# An antibody Fv against a gamma-butyrobetaine hydroxylase-like domain

The target was a bacterial gamma-butyrobetaine hydroxylase-like N-terminal domain-containing protein.

Target sequence: MASPSSWQPLGEFLVVVWDDGHESYYPLEELRRACPCAGCSGEPDLFGRLSVGPKPQYLPASFQIRSINPIGNYALQPTWMDNHSYGIWTFERLRAICPCQECRSS

Starting Fv, with heavy (HC) and light (LC) chains each numbered sequentially: VH: EVQLVQSGAEVKKPGSSVKVSCKASGGTFRDYGISWVRQAPGQGLEWMGGIIPLVDATNYAQKFQGRVTITADESTSTAYMELSSLRSEDTAVYYCARLPGITSKYDPSWGQGTLVTVSS VL: NFMLTQPHSVSESPGKTVTISCTRSSGSIKKHAVYWYQQRPGSAPTTVIYRNKKRPSGVPDRFSGSIDSSSNSASLTISGLKTEDEADYYCQSRDSSIFTPVFGGGTKLTVL

Predicted structure:
Amino acid sequence: MASPSSWQPLGEFLVVVWDDGHESYYPLEELRRACPCAGCSGEPDLFGRLSVGPKPQYLPASFQIRSINPIGNYALQPTWMDNHSYGIWTFERLRAICPCQECRSS
Amino acid sequence: EVQLVQSGAEVKKPGSSVKVSCKASGGTFRDYGISWVRQAPGQGLEWMGGIIPLVDATNYAQKFQGRVTITADESTSTAYMELSSLRSEDTAVYYCARLPGITSKYDPSWGQGTLVTVSS
Amino acid sequence: NFMLTQPHSVSESPGKTVTISCTRSSGSIKKHAVYWYQQRPGSAPTTVIYRNKKRPSGVPDRFSGSIDSSSNSASLTISGLKTEDEADYYCQSRDSSIFTPVFGGGTKLTVL
């Protein structure tokens, strides 16, 4: 499995460069709305945790990334400018949702 | 297939500027990173900078910072490289090149090159 | 910043095999994909290997690319050499910056 060699928010995208040379451009709004955490998805998160409370309310800051931390050798954890940081994005999940034609057709 | 076609050769005097164009055809222009690479006579390839129109991002090699400006016009699918304060050492063939990007079906491609000669 | 070091020149006879090395001075060669370009005299470069070992359509299978993590290097191998393979060959990789490609110094291949 390929893994990210670099990642950076640029404009309205998160750009991930993979060690196999592939480049993924994730629209930030779509990435935020697809956040896998329990609060955003309504499903248990990667660690089986559930969130209770109202659905997320989005602000312009909700779609801007403050920072991204790698989690072990398997995931990225973005912190958004609205301070949301609960999404754990596995490399497998990131690659699976890459919007490019090659990744969609495989 | 994606093709890159560059503007024609130019002869320039020292201290002037040159602006080379690179028109892309095929594919979706804003999805490409376009790099500019030059090659002086008998020398190797030297990266000058690049642009990714999709994210409105530009980056320049430190050697050229302050003298090079790279832009793109999405309506014409054209990238531009302008090099100012020309010297005889800037005599080179200037290439635009598309690196593999979001649409991985496209092979990397190079423009045909633009000879810029700086002489007094 | 890092460098990609190639031999200045290599030569070999038609029908034989040549390997051109590309050694990365810092950071891991396997973390950043390697590309190989062929440039015949008077022509623009063309890609012969992308993403370490893939060939664009139209490139013969006698061209192959490989990565060696132990020497922190990439290699272009050309088997069954033909006189038309006489050209300059450049490797290219990236640093951690998305926009910063780095070229090797180039290798002149002479086919005797």

All structures and outcomes described here were predicted by a model, and none was measured.

## HC CDR2 and the LC loops

Trial 1 made HC L54->I + LC Y35->F + LC I98->N + LC F99->S. HC L54 had rested on target F13 and Y25, and LC Y35 had grazed target G21. LC I98 had covered target Q8, V15 and V17, and LC F99 target L10. The predicted hold on the target was far looser, so the starting design remained the incumbent. No reliable pose emerged. Putting polar side chains against a hydrophobic patch was a plausible cause, but no change was isolated.

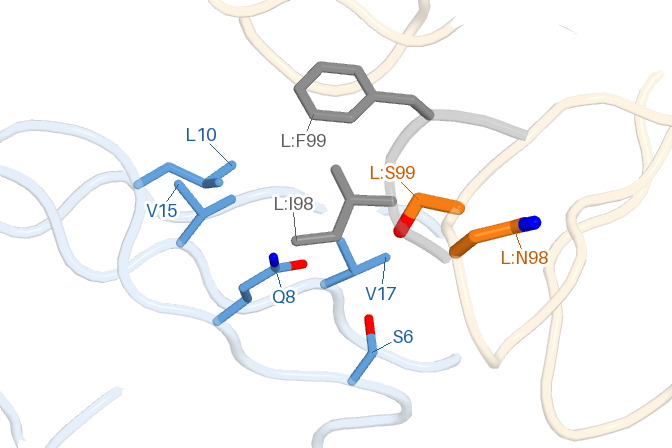
LC I98->N + LC F99->S laid onto the incumbent's pose near target Q8, L10, V15 and V17, with old side chains gray, new ones orange and target residues blue. The close-ups each come from a single predicted structure, whose polar contacts are dashed; the discussion ignores those that don't recur across predictions.

Trial 2 made LC R94->Q, replacing an arginine that formed a salt bridge with target E23. The variant roughly matched the incumbent in predicted binding and was not kept. The glutamine only brushed target V17. The bridge apparently added little net benefit here, as can happen when pairing charges costs them their hydration.

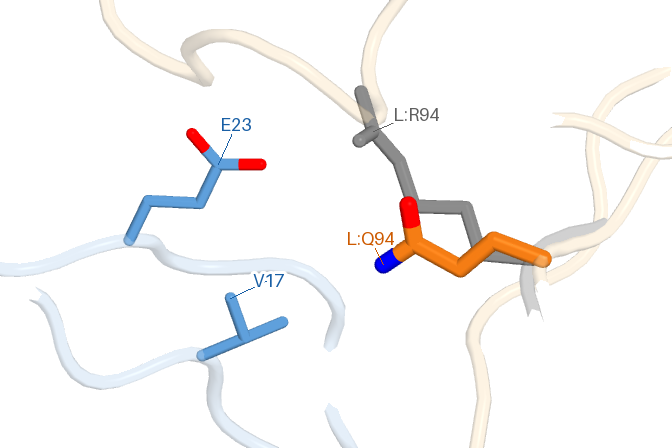
LC R94->Q beside target V17 and E23.

## HC CDR3 and the LC loops

Trial 3 combined HC S104->Y + LC A33->P + LC R51->Q + LC S96->T. HC S104 had hydrogen-bonded to target E102, and LC R51 had formed salt bridges with target D20 and E102. LC A33 had lightly touched target D19, D20 and G21, and LC S96 target S6. With these changes present, the hold was predicted to loosen greatly, and they were dropped. The model could not place the variant with confidence. Tyrosine's bulk, proline's backbone constraint or the lost charge could each have contributed.

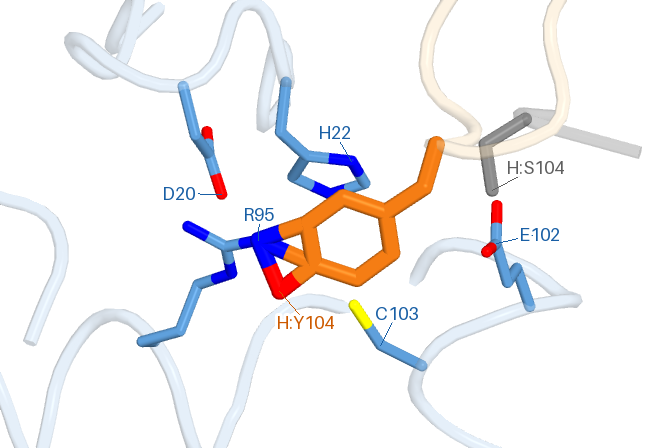
HC S104->Y among target D20, H22, R95, E102 and C103.

Trial 4 made LC H32->Y, where the histidine had scarcely reached target S5. This change reinforced the predicted interaction, and the variant became the incumbent. The tyrosine hydrogen-bonded to the backbone of target S5 and lay against S5 and V17. Its longer reach probably filled a gap, outweighing the loss of LC R51's bonds to target D20. LC R51 also no longer sat near the like charge of target R95.

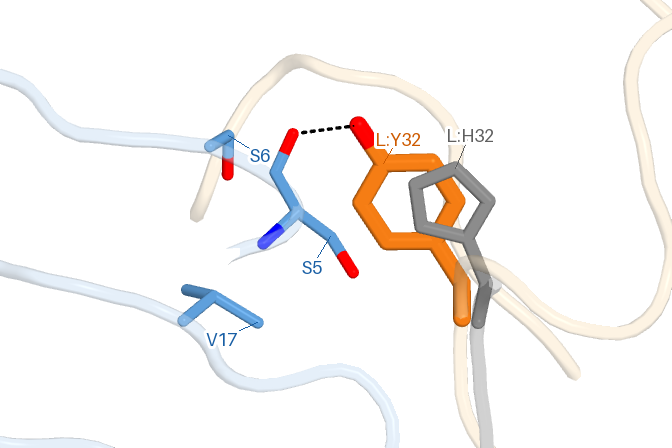
LC H32->Y beside target S5, S6 and V17.

## Around target L10, F13 and Y25

Trial 5 made HC V55->F + LC A33->V + LC I98->T + LC F99->A. HC V55 had nestled against target L10, F13 and Y25, and LC A33 had skimmed target D19 to G21. LC I98 had met target V15, and LC F99 target L10. The computed effect was a much looser hold, and the incumbent stayed. Without a dependable pose, crowding at the enlarged residues and lost packing at the shortened ones remained only possible explanations.

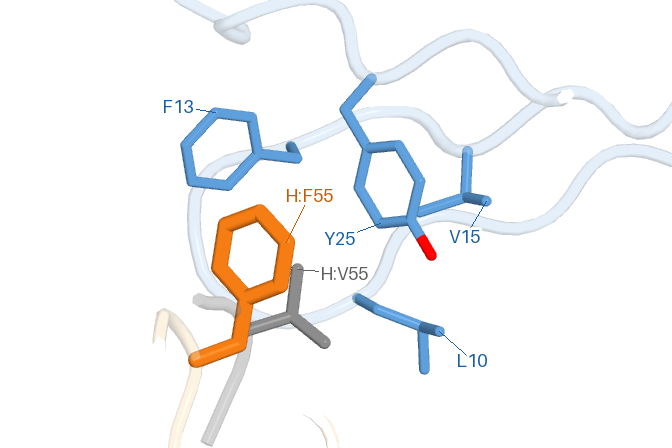
HC V55->F laid onto the incumbent's pose near target L10, F13, V15 and Y25.

Trial 6 made HC V55->T + HC K105->Q + LC K30->Y + LC F99->W. HC V55 and LC F99 had those same hydrophobic contacts, HC K105 had hydrogen-bonded to target Q101, and LC K30 had grazed target D19. The variant fell far short of the incumbent in predicted binding and was discarded. Its pose was uncertain. Threonine resembles valine in shape but may have brought a hydroxyl into a nonpolar site, though the other changes could equally have mattered.

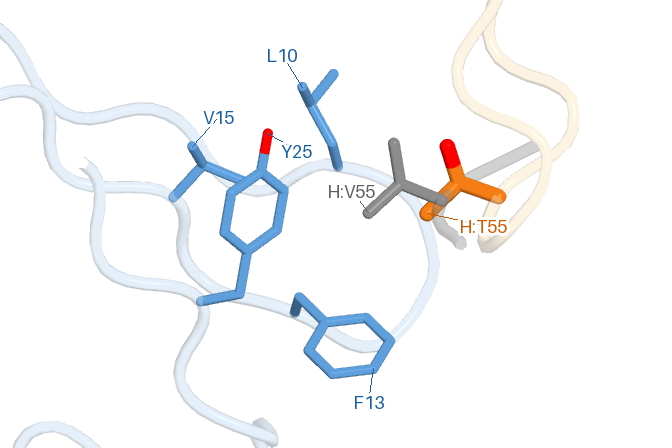
HC V55->T laid onto the incumbent's pose near target L10, F13, V15 and Y25.

## The CDR3 loops

Trial 7 paired HC P100->H + HC I102->V. The proline had just reached target E23, and the isoleucine had leaned on target Y25. Provided both changes were present, the hold was predicted to tighten greatly, and this became the incumbent. HC H100 still only grazed target E23, while HC V102 met both Y25 and C100 of the target. The unchanged HC T103 gained packing with target H22 and a hydrogen bond to the target's E23 backbone. This suggested that the loop had settled more closely, although neither change could be credited alone.

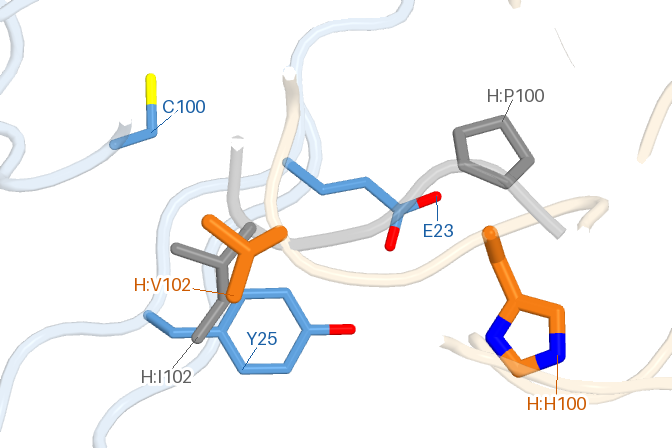
HC P100->H + HC I102->V beside target E23, Y25 and C100.

Trial 8 made LC S97->D at a position with no lasting target contact. The change left the predicted interaction essentially undisturbed, and the incumbent stayed. The aspartate also lacked a steady partner, which probably explained the tolerance. Elsewhere, LC I98 gained contact with target E23, while HC T103 lost its recent contacts.

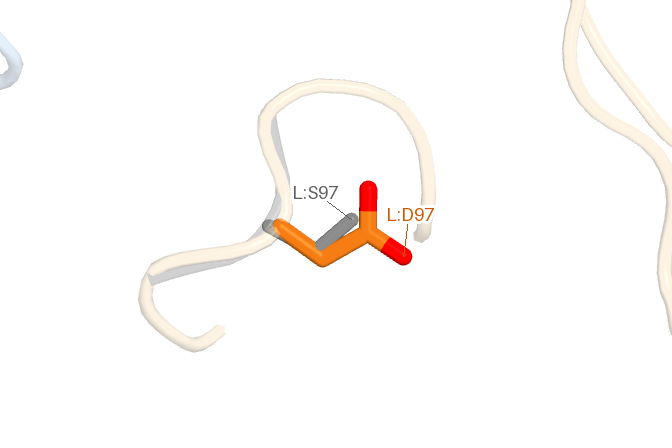
LC S97->D, with no target residue near enough to draw.

Trial 9 combined HC P53->I + HC V102->M + HC S104->G + LC S97->D. HC V102 had rested on target Y25 and C100, HC S104 had brushed target Q101 and E102, and the other two had no steady contacts. The predicted hold was tighter, and all four changes were carried forward. HC M102 added target P99 to the valine's contacts, HC G104 grazed target E102, and HC I53 and LC D97 still had no steady partners. Methionine's long, flexible side chain offered a likely reason, but altered loop shape could also have helped.

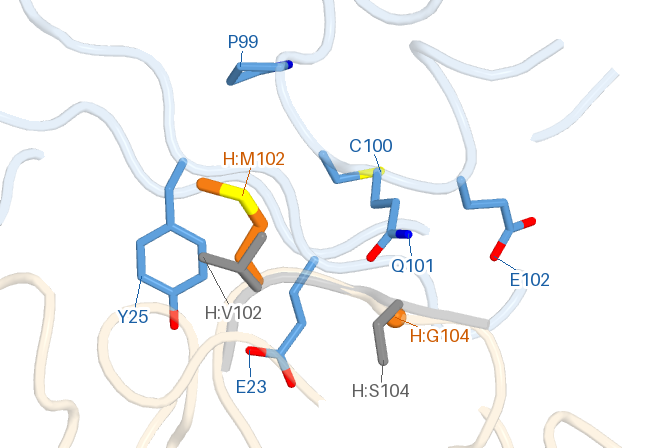
HC V102->M + HC S104->G near target Y25, P99, C100, Q101 and E102.

## Around target S5 and E23

Trial 10 made LC K31->R + LC R94->Q. LC K31 had lain against target S5 and bonded to it through its own backbone. LC R94 had touched target V17 and formed a salt bridge with target E23. The variant underperformed the incumbent in predicted binding and was dropped. LC R31 added a hydrogen bond to the target's S5 backbone, and other contacts appeared elsewhere, but LC Q94 lost the bridge and only skimmed target V17. Given trial 2, either the new arginine carried a cost or LC R94 mattered more in this background.

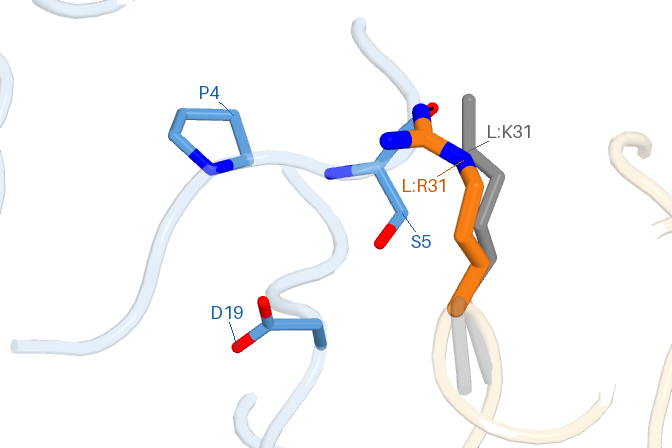
LC K31->R beside target P4, S5 and D19.

## HC CDR3 and CDR2

Trial 11 made HC G101->D + HC G104->N. The backbone of HC G101 had hydrogen-bonded to target E23, and HC G104 had lightly touched target E102. With both changes present, the hold was expected to stay about level, and neither was kept. HC N104 hydrogen-bonded to target H22 and the E23 backbone and gained packing, while HC H100 bonded to target E23. However, HC D101 had no stable contact, and HC M102 left target P99 and C100. Gains and losses seemingly cancelled.

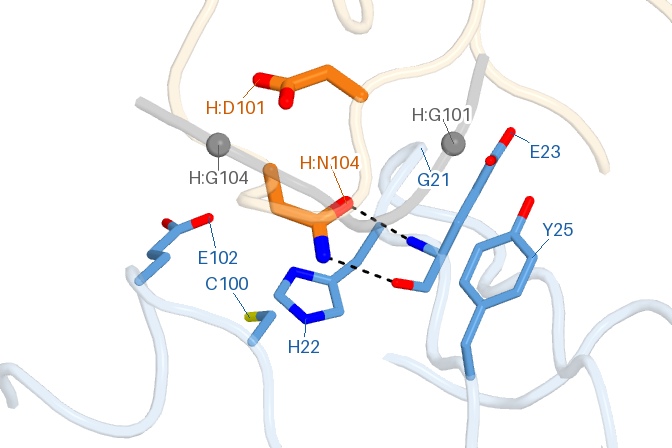
HC G101->D + HC G104->N near target H22, E23, C100 and E102.

Trial 12 made HC L54->F + HC V55->F + HC G101->K + HC M102->A. HC L54 and V55 had shared target F13 and Y25, with the valine also on target L10. HC G101 had bonded to target E23, and HC M102 had spanned target Y25, P99 and C100. Together the changes severely undermined the predicted interaction and were rejected. HC F55 kept the valine's partners and HC K101 found new ones, but HC F54 lost target Y25, and HC A102 made only a backbone hydrogen bond to target E23. Reduced packing around target Y25 was a likely cost.

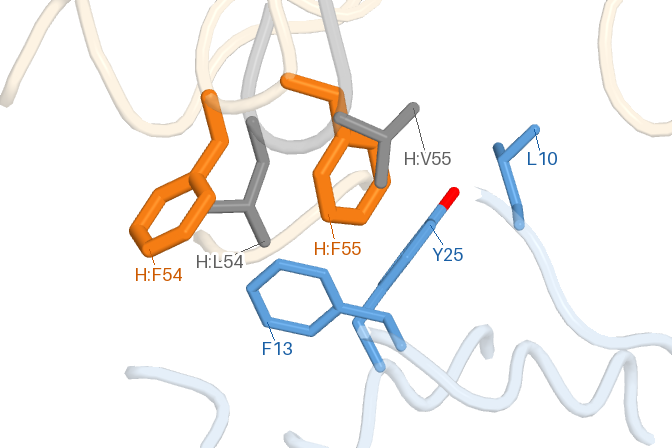
HC L54->F + HC V55->F beside target L10, F13 and Y25.

## LC CDR1

Trial 13 made the reversion LC Y32->H, where tyrosine had lain against target S5 and V17. The modelled hold was looser, so the tyrosine stayed. Histidine only grazed target S5 and D19, and LC R94 lost target V17 too. As in trial 4, the larger ring seemed to fit this surface better.

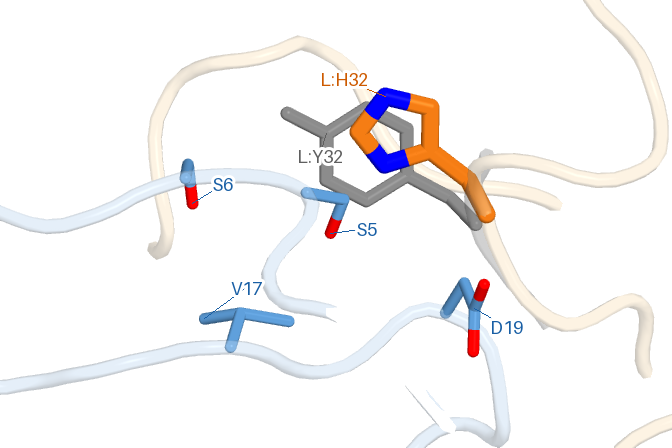
LC Y32->H beside target S5, S6, V17 and D19.

Trial 14 paired LC K31->N + LC Y35->D. The lysine had packed against and bonded to target S5, and the tyrosine had brushed target G21. The variant trailed the incumbent in predicted binding and was set aside. LC N31 kept the backbone bond without the packing, and LC D35 had no steady contact. HC M102 also lost target P99 and C100. Thinner packing, or added negative charge near target D19 and D20, may have been responsible.

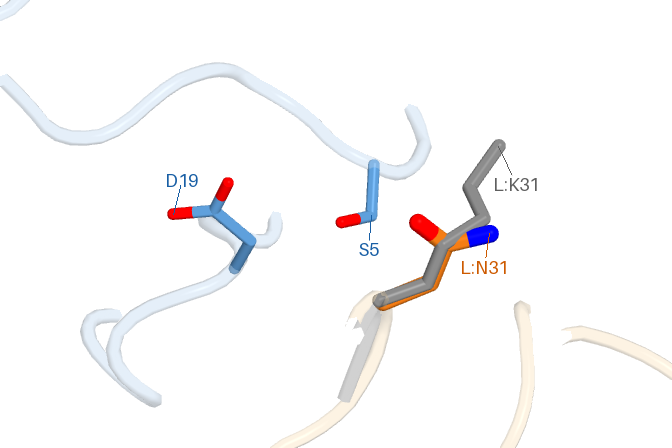
LC K31->N beside target S5 and D19.

Trial 15 made LC A33->G, where alanine had lightly touched target D19, D20 and G21. With glycine present, the hold was predicted to loosen sharply, and the incumbent stayed. LC G33 grazed only target G21, HC G101 lost its bond to target E23, and HC M102 lost target P99. The local contacts hardly explained so large an effect. Perhaps glycine's flexibility unsettled the loop and shifted the whole Fv.

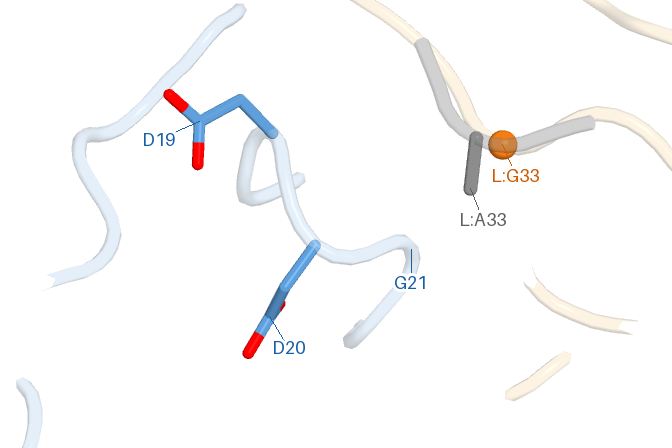
LC A33->G beside target D19, D20 and G21.

## The whole interface

The best design came from trial 9 and was predicted to bind far better than the start. It carried HC P53->I + HC P100->H + HC I102->M + HC S104->G + LC H32->Y + LC S97->D.

Final sequence: VH: EVQLVQSGAEVKKPGSSVKVSCKASGGTFRDYGISWVRQAPGQGLEWMGGIIILVDATNYAQKFQGRVTITADESTSTAYMELSSLRSEDTAVYYCARLHGMTGKYDPSWGQGTLVTVSS VL: NFMLTQPHSVSESPGKTVTISCTRSSGSIKKYAVYWYQQRPGSAPTTVIYRNKKRPSGVPDRFSGSIDSSSNSASLTISGLKTEDEADYYCQSRDSDIFTPVFGGGTKLTVL

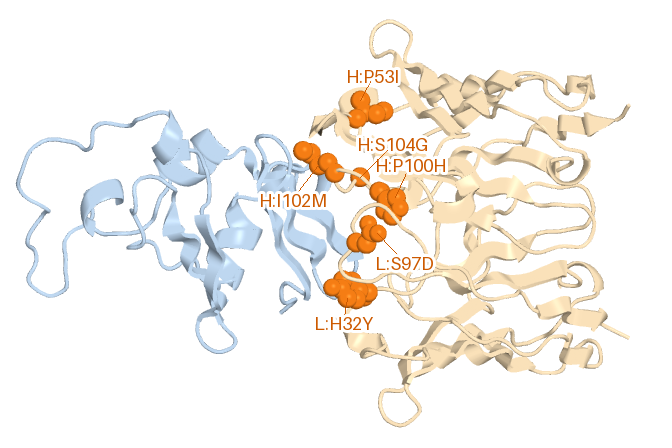
The final complex, with the target pale blue, the binder pale orange and side chains that differ from the start as orange spheres.

The predictions favored aliphatic side chains over the target's hydrophobic strands: HC I52, L54 and V55 around target L10, F13 and Y25, and LC I98 on target L10 and V15. In HC CDR3, they favored a loop with H100 and G104, in which G101 and T103 hydrogen-bonded to target E23 and a long nonpolar M102 reached target Y25, P99 and C100.

The clearest single-position preferences were tyrosine at LC 32, against target S5 and V17, and alanine over glycine at LC 33. LC K31 also held target S5, while LC R51 and R94 paired with target E102 and E23, respectively, although the latter bridge was dispensable in the starting design.

The predictions disfavored combinations that shrank hydrophobic contact residues or made them polar, and those that replaced LC K31, though individual blame remained uncertain. Extra hydrogen bonds did not reliably improve predicted binding when existing packing was lost.